# Substitutions in a nanobody against the toxin RelE

The binder covers a patch of its target where a largely hydrophobic helical face lies beside the exposed edge of a β-strand. The target is the addiction module toxin RelE from Actinomycetes, and the binder is a nanobody (VHH). All structures and effects on binding here are a prediction model's estimates, plausible perhaps, but not measured.

Target sequence: MSWDVQFAPAAIRGLDRLPPRVVAAVVEFVTVTLPGNPYRMSKPLQGDLEGYYSARRGDYRVLFSLDEDRRVLLVGRIAHRADVYRPR

Starting nanobody: EVQLLESGGGLVQPGGSLRLSCAASGFTFGDSWMSWVRQAPGKGPEWVSGISGGEGNTYYADSVKGRFTISRDNSKNTLYLQMNSLRAEDTAVYYCARLNSDKSTTLSGYRGQGTLVTVSS

Backbone model:
């Protein structure tokens, strides 16, 4: 069952900050691959980020939430693994 | 209401060219991250190309690099895909898509009804 993918403002800013050579791979992953099986391709986060999931593409991480009732995958952050989990 | 209307598809021989257009309304087009996505018969969707808002940095899937060019005309609220050196495997329905969420995070992402490109001798 496919998911409708949406990008929060912070995720759009994250896309715009990525090195140009990785943008295509990350966008393809987030908009095509990840929505095909988001639970299998991610791990639930705990603590301050409970309720979110993290998926990886290379050195980059995608934090997102899932709304099962609406079948929405909301991308909240996209950043390098060193930065993505920092409090905002 | 967000609306996206794709056009410009058709039947073309291998090696040929087509230019797709996507007319956009109902949102601030010039600030939006836009994409082209395609779906071949019997296959899942494939991301083709994207363009950021504002100055419009462009990005491409490996399968189309060097052959396709994405562009936008923010004064006409129109997204374009110039497709050159077309191959049979480019046959698909092509959709224009907006990545940005609405002002309401509960709304689905938006894409149009699509335009069919058939590459066949």
């Amino acid at each position: 069952m496919s998911w409708d993918v949406q990008f929060a403002p912070a995720a759009i800013r994250g896309l715009d900050r990525l090195p140009p050579r990785v943008v295509a791979a990350v966008v393809e992953f987030v908009t095509v691959t990840l929505p095909g099986n988001p639970y299998r391709m991610s791990k639930p986060l705990q603590g301050d980020l409970e309720g979110y999931y993290s998926a990886r593409r290379g050195d980059y991480r995608v934090l997102f939430s899932l709304d099962e009732d609406r079948r929405v995958l909301l991308v909240g952050r996209i950043a390098h693994r060193a930065d993505v989990y920092r409090p905002r | 209401e967000v609306q996206l209307l794709e056009s410009g598809g058709g039947l073309v021989q291998p090696g040929g060219s087509l230019r797709l257009s996507c007319a956009a309304s109902g949102f601030t087009f010039g600030d939006s991250w836009m994409s082209w996505v395609r779906q071949a018969p019997g296959k899942g969707p494939e991301w083709v190309s994207g363009i950021s808002g504002g100055e419009g940095n462009t990005y491409y899937a490996d399968s189309v690099k060097g052959r396709f060019t994405i562009s936008r005309d923010n004064s006409k609220n129109t997204l374009y895909l110039q497709m050159n050196s077309l191959r049979a495997e480019d046959t698909a329905v092509y959709y224009c898509a907006r990545l940005n969420s609405d002002k309401s995070t509960t709304l689905s992402g938006y894409r149009g009804q699509g335009t069919l490109v058939t590459v066949s001798s």

Numbering is sequential along each chain and follows no antibody scheme. In the starting complex, binder W33 in CDR1 rests against target I12, L15, V23 and V27 and hydrogen-bonds to target D16. Framework W47 covers target A24, V27 and E28, and Y59 in CDR2 meets target V23. In CDR3, L99 and S101 form backbone hydrogen bonds with target strand residue F7, N100 touches target I12, and the G109 backbone bonds to target D4.

Each candidate is made from the current lead and compared with it, beginning with the starting nanobody. Substitutions always refer to the binder.

## T106L + G109I

This pair of CDR3 substitutions is predicted to be harmful. L106 trades a glancing contact with target R70 for packing against target Q6, and I109 meets target V5 in place of the bond to target D4. Binder L99 also loses its backbone bond to target F7. The new packing may not repay the lost hydrogen bonds, though neither substitution can be blamed alone. Both are dropped.

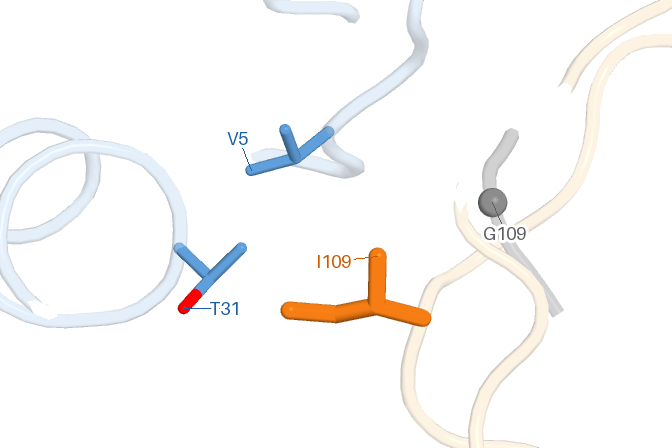
G109I near target V5 and T31, with the old binder laid onto the new pose, the old side chain gray, the new one orange and target residues blue. Throughout, dashed lines are the polar contacts of just the one model drawn; the text follows the consensus of the predictions, so the two can differ.

## W33F

The calculation strongly disfavors W33F in CDR1. Phenylalanine still reaches target I12 and L15 but gives up target V23 and V27, and it has no ring NH to donate to target D16. The indole probably matters for both its breadth and its hydrogen bond. A new contact between binder Y59 and target P20 does not compensate, and W33 stays.

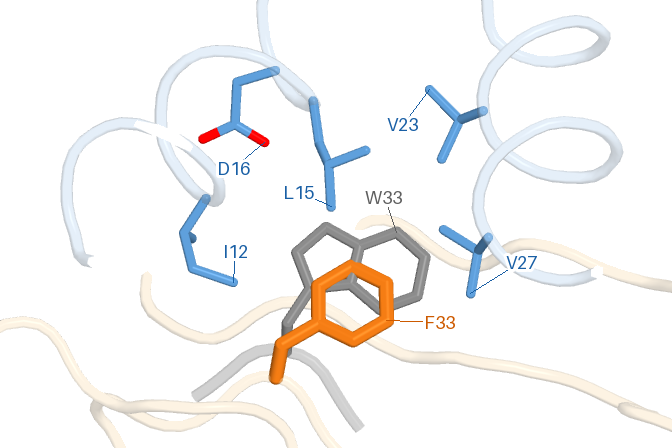
W33F with target I12, L15, D16, V23 and V27.

## S101A

S101A in CDR3 is predicted to stabilize the complex. Alanine keeps the backbone pairing with target F7 and loses serine's additional bond to that backbone. The hydroxyl therefore seems dispensable, although the contacts do not explain why removing it helps. This candidate becomes the current lead.

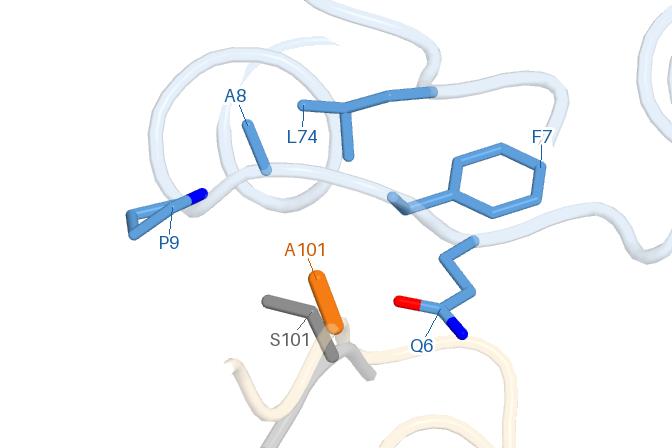
S101A beside target Q6, F7, A8, P9 and L74.

## F29V + L107P

Together, these substitutions are superior by the score. Position 29 in CDR1 has no lasting contact with the target before or after, and position 107 in CDR3 only grazes target D4 in either form. Proline may restrict the loop usefully, or valine may alter how CDR1 sits, but their effects cannot be separated. Both are carried forward with S101A.

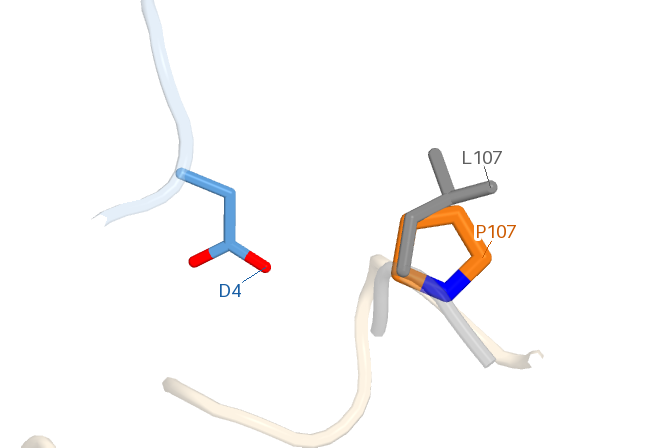
L107P near target D4.

## E55R + A101T

This combination is computed to be unfavorable. Position 55 in CDR2 remains without a stable target contact, while T101 leaves its backbone bond with target F7 and lies against target I12. The pose moves: binder N100 takes over the F7 backbone bond from L99 and turns from target I12 to Q6, and binder L99 replaces W33 against I12. A β-branched residue may disturb the strand pairing, though the charge reversal could also contribute. The current lead is unchanged.

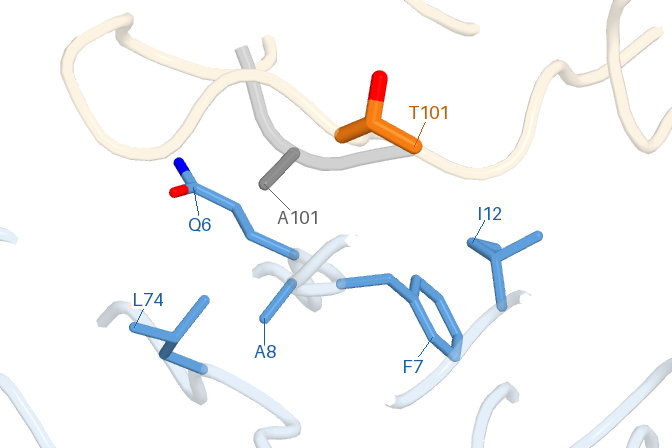
A101T with target Q6, F7, A8, I12 and L74.

## W33T

W33T is predicted to destabilize the complex severely, and the nanobody can no longer be placed reliably. Threonine is presumably too short to span the helical patch or reach target D16 as tryptophan does. The candidate is set aside.

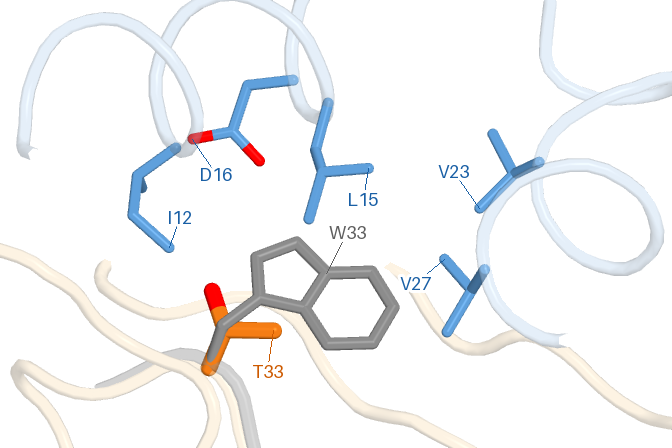
W33T laid onto the earlier design's pose, with target I12, L15, D16, V23 and V27.

## W33N + D102T

By the score, this candidate is far inferior, and its binding geometry is uncertain. In the current lead, D102 in CDR3 only brushes target Q6, whereas W33 is closely engaged with the helices. Given the single substitutions at position 33, loss of the indole is the likelier cause. Neither change is kept.

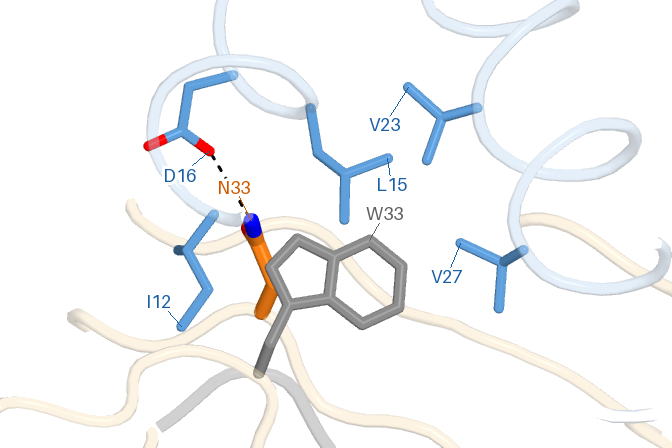
W33N with target I12, L15, D16, V23 and V27.

## Y59N + S104P

The pair is predicted to be very harmful. N59 in CDR2 still touches target V23, and position 104 in CDR3 makes no persistent contact as either residue, so the contacts leave the loss unexplained. A smaller, more polar side chain against V23 could be responsible, as could a proline constraint on the loop. The current lead stands.

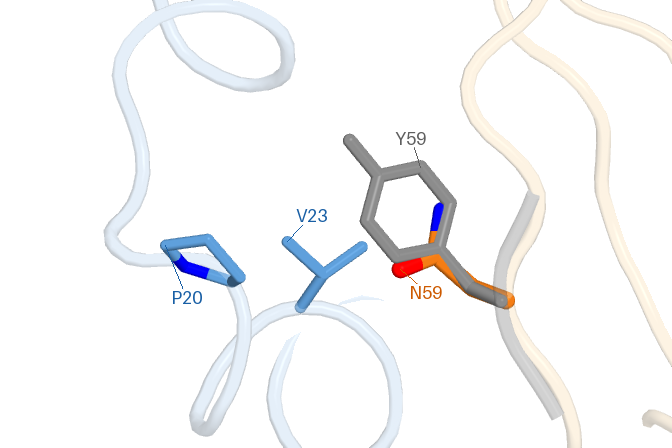
Y59N beside target P20 and V23.

## A101D

A101D is strongly disfavored by the calculation. The backbone bond to target F7 disappears, leaving aspartate in only faint contact with target Q6 and F7. A carboxylate is costly to remove from water and may be repelled by carbonyl oxygens along the strand edge. Alanine is retained.

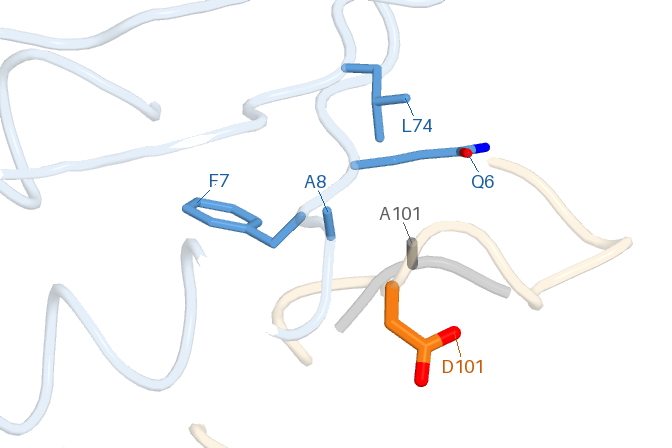
A101D with target Q6, F7, A8 and L74.

## L99S

In CDR3, L99S is computed to be highly unfavorable. Serine preserves both the backbone bond and the packing with target F7. Elsewhere, binder W33 loses its bond to target D16 while binder Y59 picks up target P20. Hydrophobic bulk at position 99 may help seat the neighboring interface in a way that backbone pairing alone cannot. The substitution is discarded.

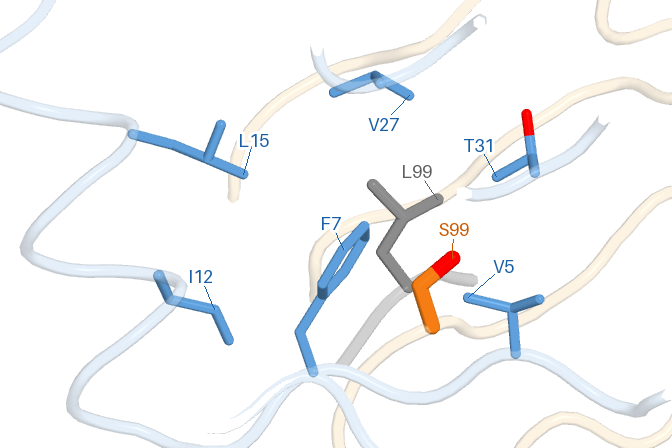
L99S among target V5, F7, I12, L15, V27 and T31.

## S32N + L99F

These substitutions are predicted to be helpful. F99 keeps leucine's interactions with target F7 and extends to target L15, V27 and T31, while binder W33 gives up V27. Position 32 in CDR1 has no settled target contact either way. The larger ring plausibly fills the hydrophobic space between strand and helices, although a contribution from N32 cannot be excluded. Both join the current lead.

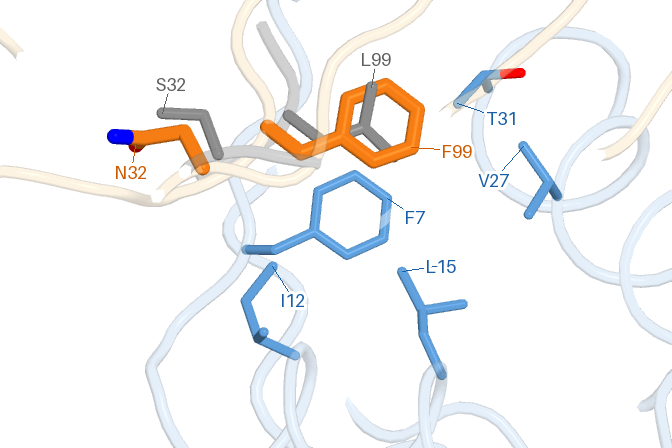
L99F and S32N with target F7, I12, L15, V27 and T31.

## A101L

A large destabilization of the complex is predicted for A101L. Leucine maintains the backbone bond to target F7 and adds packing against target Q6, so no lost contact accounts for the result. Its branched, nonpolar side chain may fit this partly polar site poorly. The current lead keeps A101.

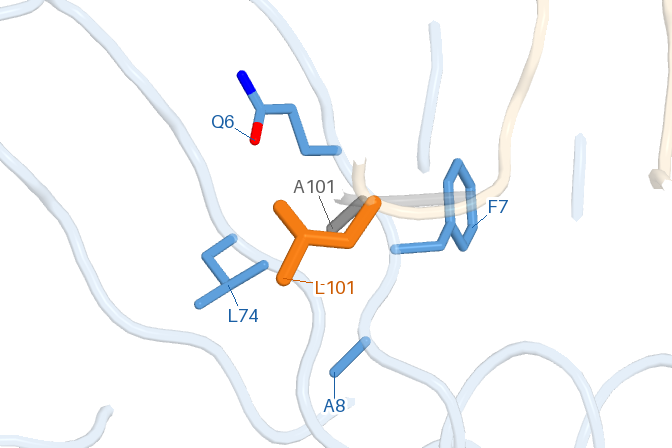
A101L next to target Q6, F7, A8 and L74.

## Y59L

Y59L is far inferior by the score and yields no dependable model of the complex. Tyrosine lies against target V23, and leucine's hydrophobicity is apparently not enough to replace it, perhaps because a flat ring or a longer reach is needed. Tyrosine stays.

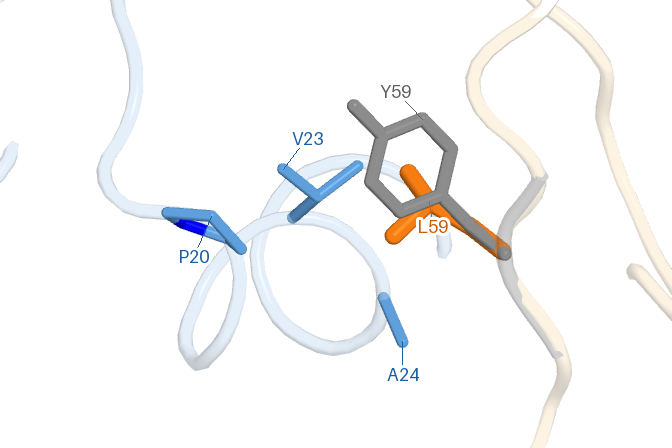
Y59L laid onto the earlier design's pose, near target P20, V23 and A24.

## Y59V

The calculation heavily disfavors Y59V. Valine touches target P20 as well as V23, and binder P107 settles against target D4, but binder W33 loses its hydrogen bond to target D16. The shorter side chain may change how the nanobody sits on the helices, at a cost the added contacts do not cover. The candidate is not kept.

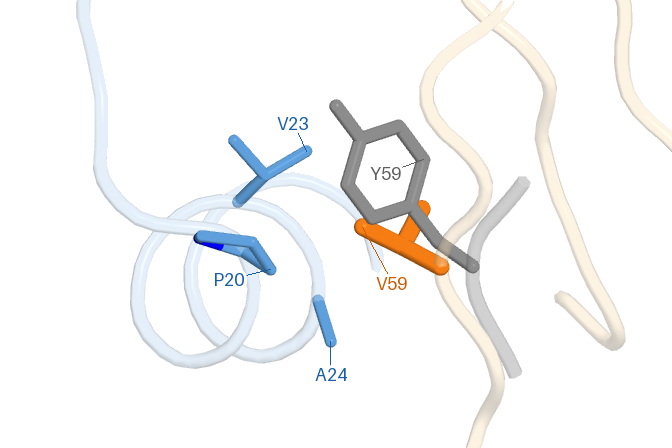
Y59V with target P20, V23 and A24.

## A101H

A101H is predicted to be harmless, performing about as well as the current lead. Histidine holds the backbone bond to target F7, hydrogen-bonds to target Q6 and leans on target L74. These additions may offset the cost of fitting a larger residue, which suggests that size alone does not govern this position. With no clear gain, alanine remains.

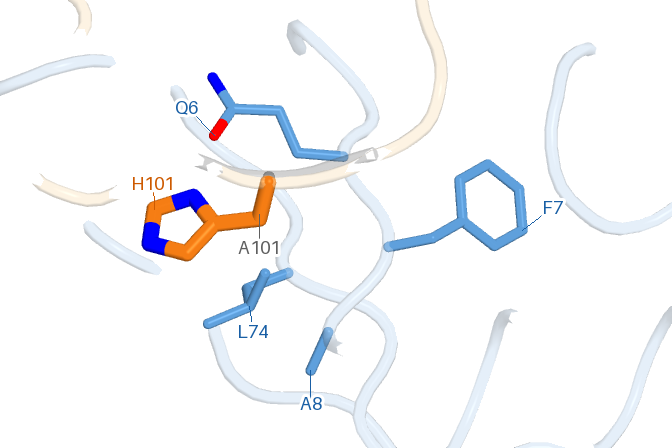
A101H beside target Q6, F7, A8 and L74.

## W33Y + A101P

This candidate is computed to be very unfavorable, with no trustworthy placement on the target. Tyrosine is unlikely to reproduce the indole's fit against target I12, L15, V23 and D16, and proline lacks the backbone NH that strand pairing can use near target F7. Either change could be damaging, and neither is adopted.

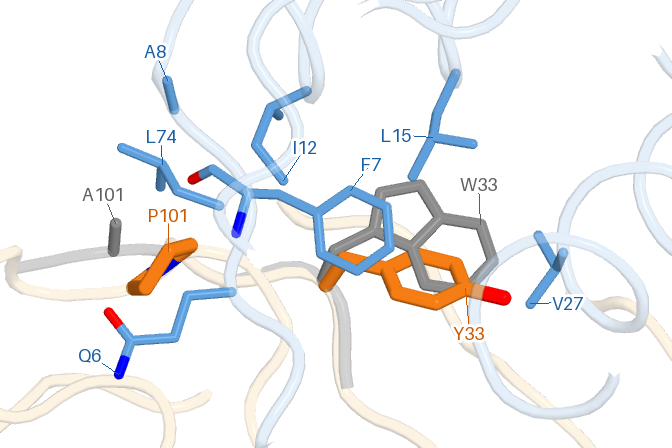
W33Y and A101P laid onto the earlier design's pose, with target Q6, F7, A8, I12, L15, V27 and L74.

## Y59G + F99S

The two substitutions are predicted to be severely harmful, and the pose is again unresolved. They remove the ring that meets target V23 and the ring that spans target F7, L15, V27 and T31. Earlier single substitutions suggest that both losses matter. The current lead is unchanged.

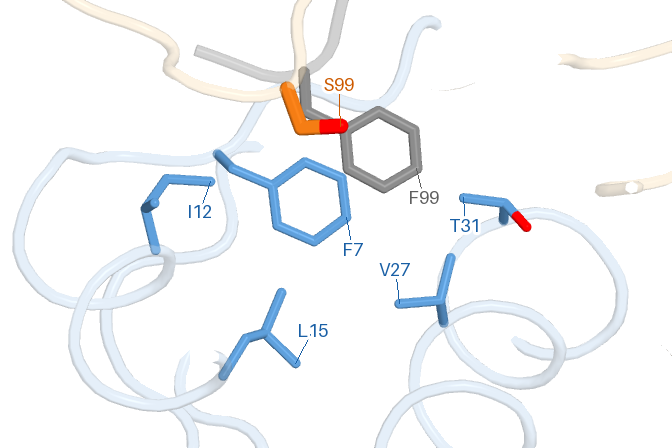
F99S with target F7, I12, L15, V27 and T31.

## F29V + S32N + L99F + S101A + L107P

The best design overall carries these substitutions. It is far superior to the starting nanobody by the score, and its interface is predicted with confidence.

Final nanobody: EVQLLESGGGLVQPGGSLRLSCAASGFTVGDNWMSWVRQAPGKGPEWVSGISGGEGNTYYADSVKGRFTISRDNSKNTLYLQMNSLRAEDTAVYYCARFNADKSTTPSGYRGQGTLVTVSS

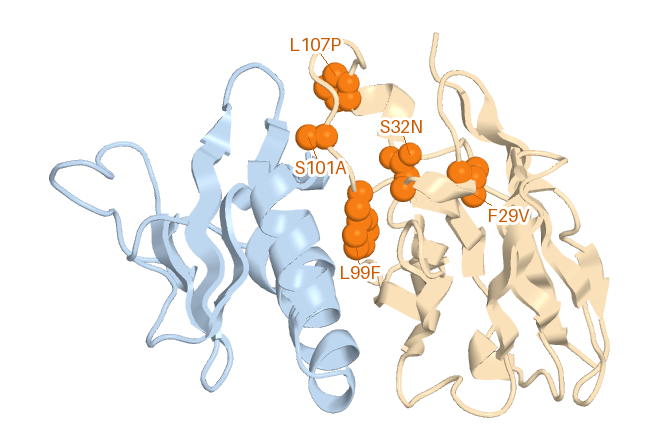
The whole final complex, with the target pale blue, the binder pale orange and side chains that differ from the start as orange spheres.

## What this target wants from a binder

The predictions favor aromatic side chains over the target's helical face. Binder position 33 does best as tryptophan, which covers target I12, L15 and V23 while bonding to D16. Position 59 does best as tyrosine against target V23. Position 99 favors a large hydrophobic residue, with phenylalanine bridging strand and helices, though its gain is seen only alongside S32N. Binder W47 covers target A24, V27 and E28, and binder N100 and Y110 touch target I12 and Q6 respectively, but their preferences are untested.

Along the strand edge, the calculation favors backbone pairing of binder positions 99 and 101 with target F7. Alanine suits position 101, and histidine does about equally well. Binder P107, which meets target R70 in the final complex, is supported only jointly with V29.

The predictions argue against replacing binder W33 or Y59, even with other hydrophobic residues, against shrinking position 99 to serine, and against aspartate or leucine at position 101. They also disfavor extra packing that comes at the expense of the hydrogen bonds to target F7 or D16.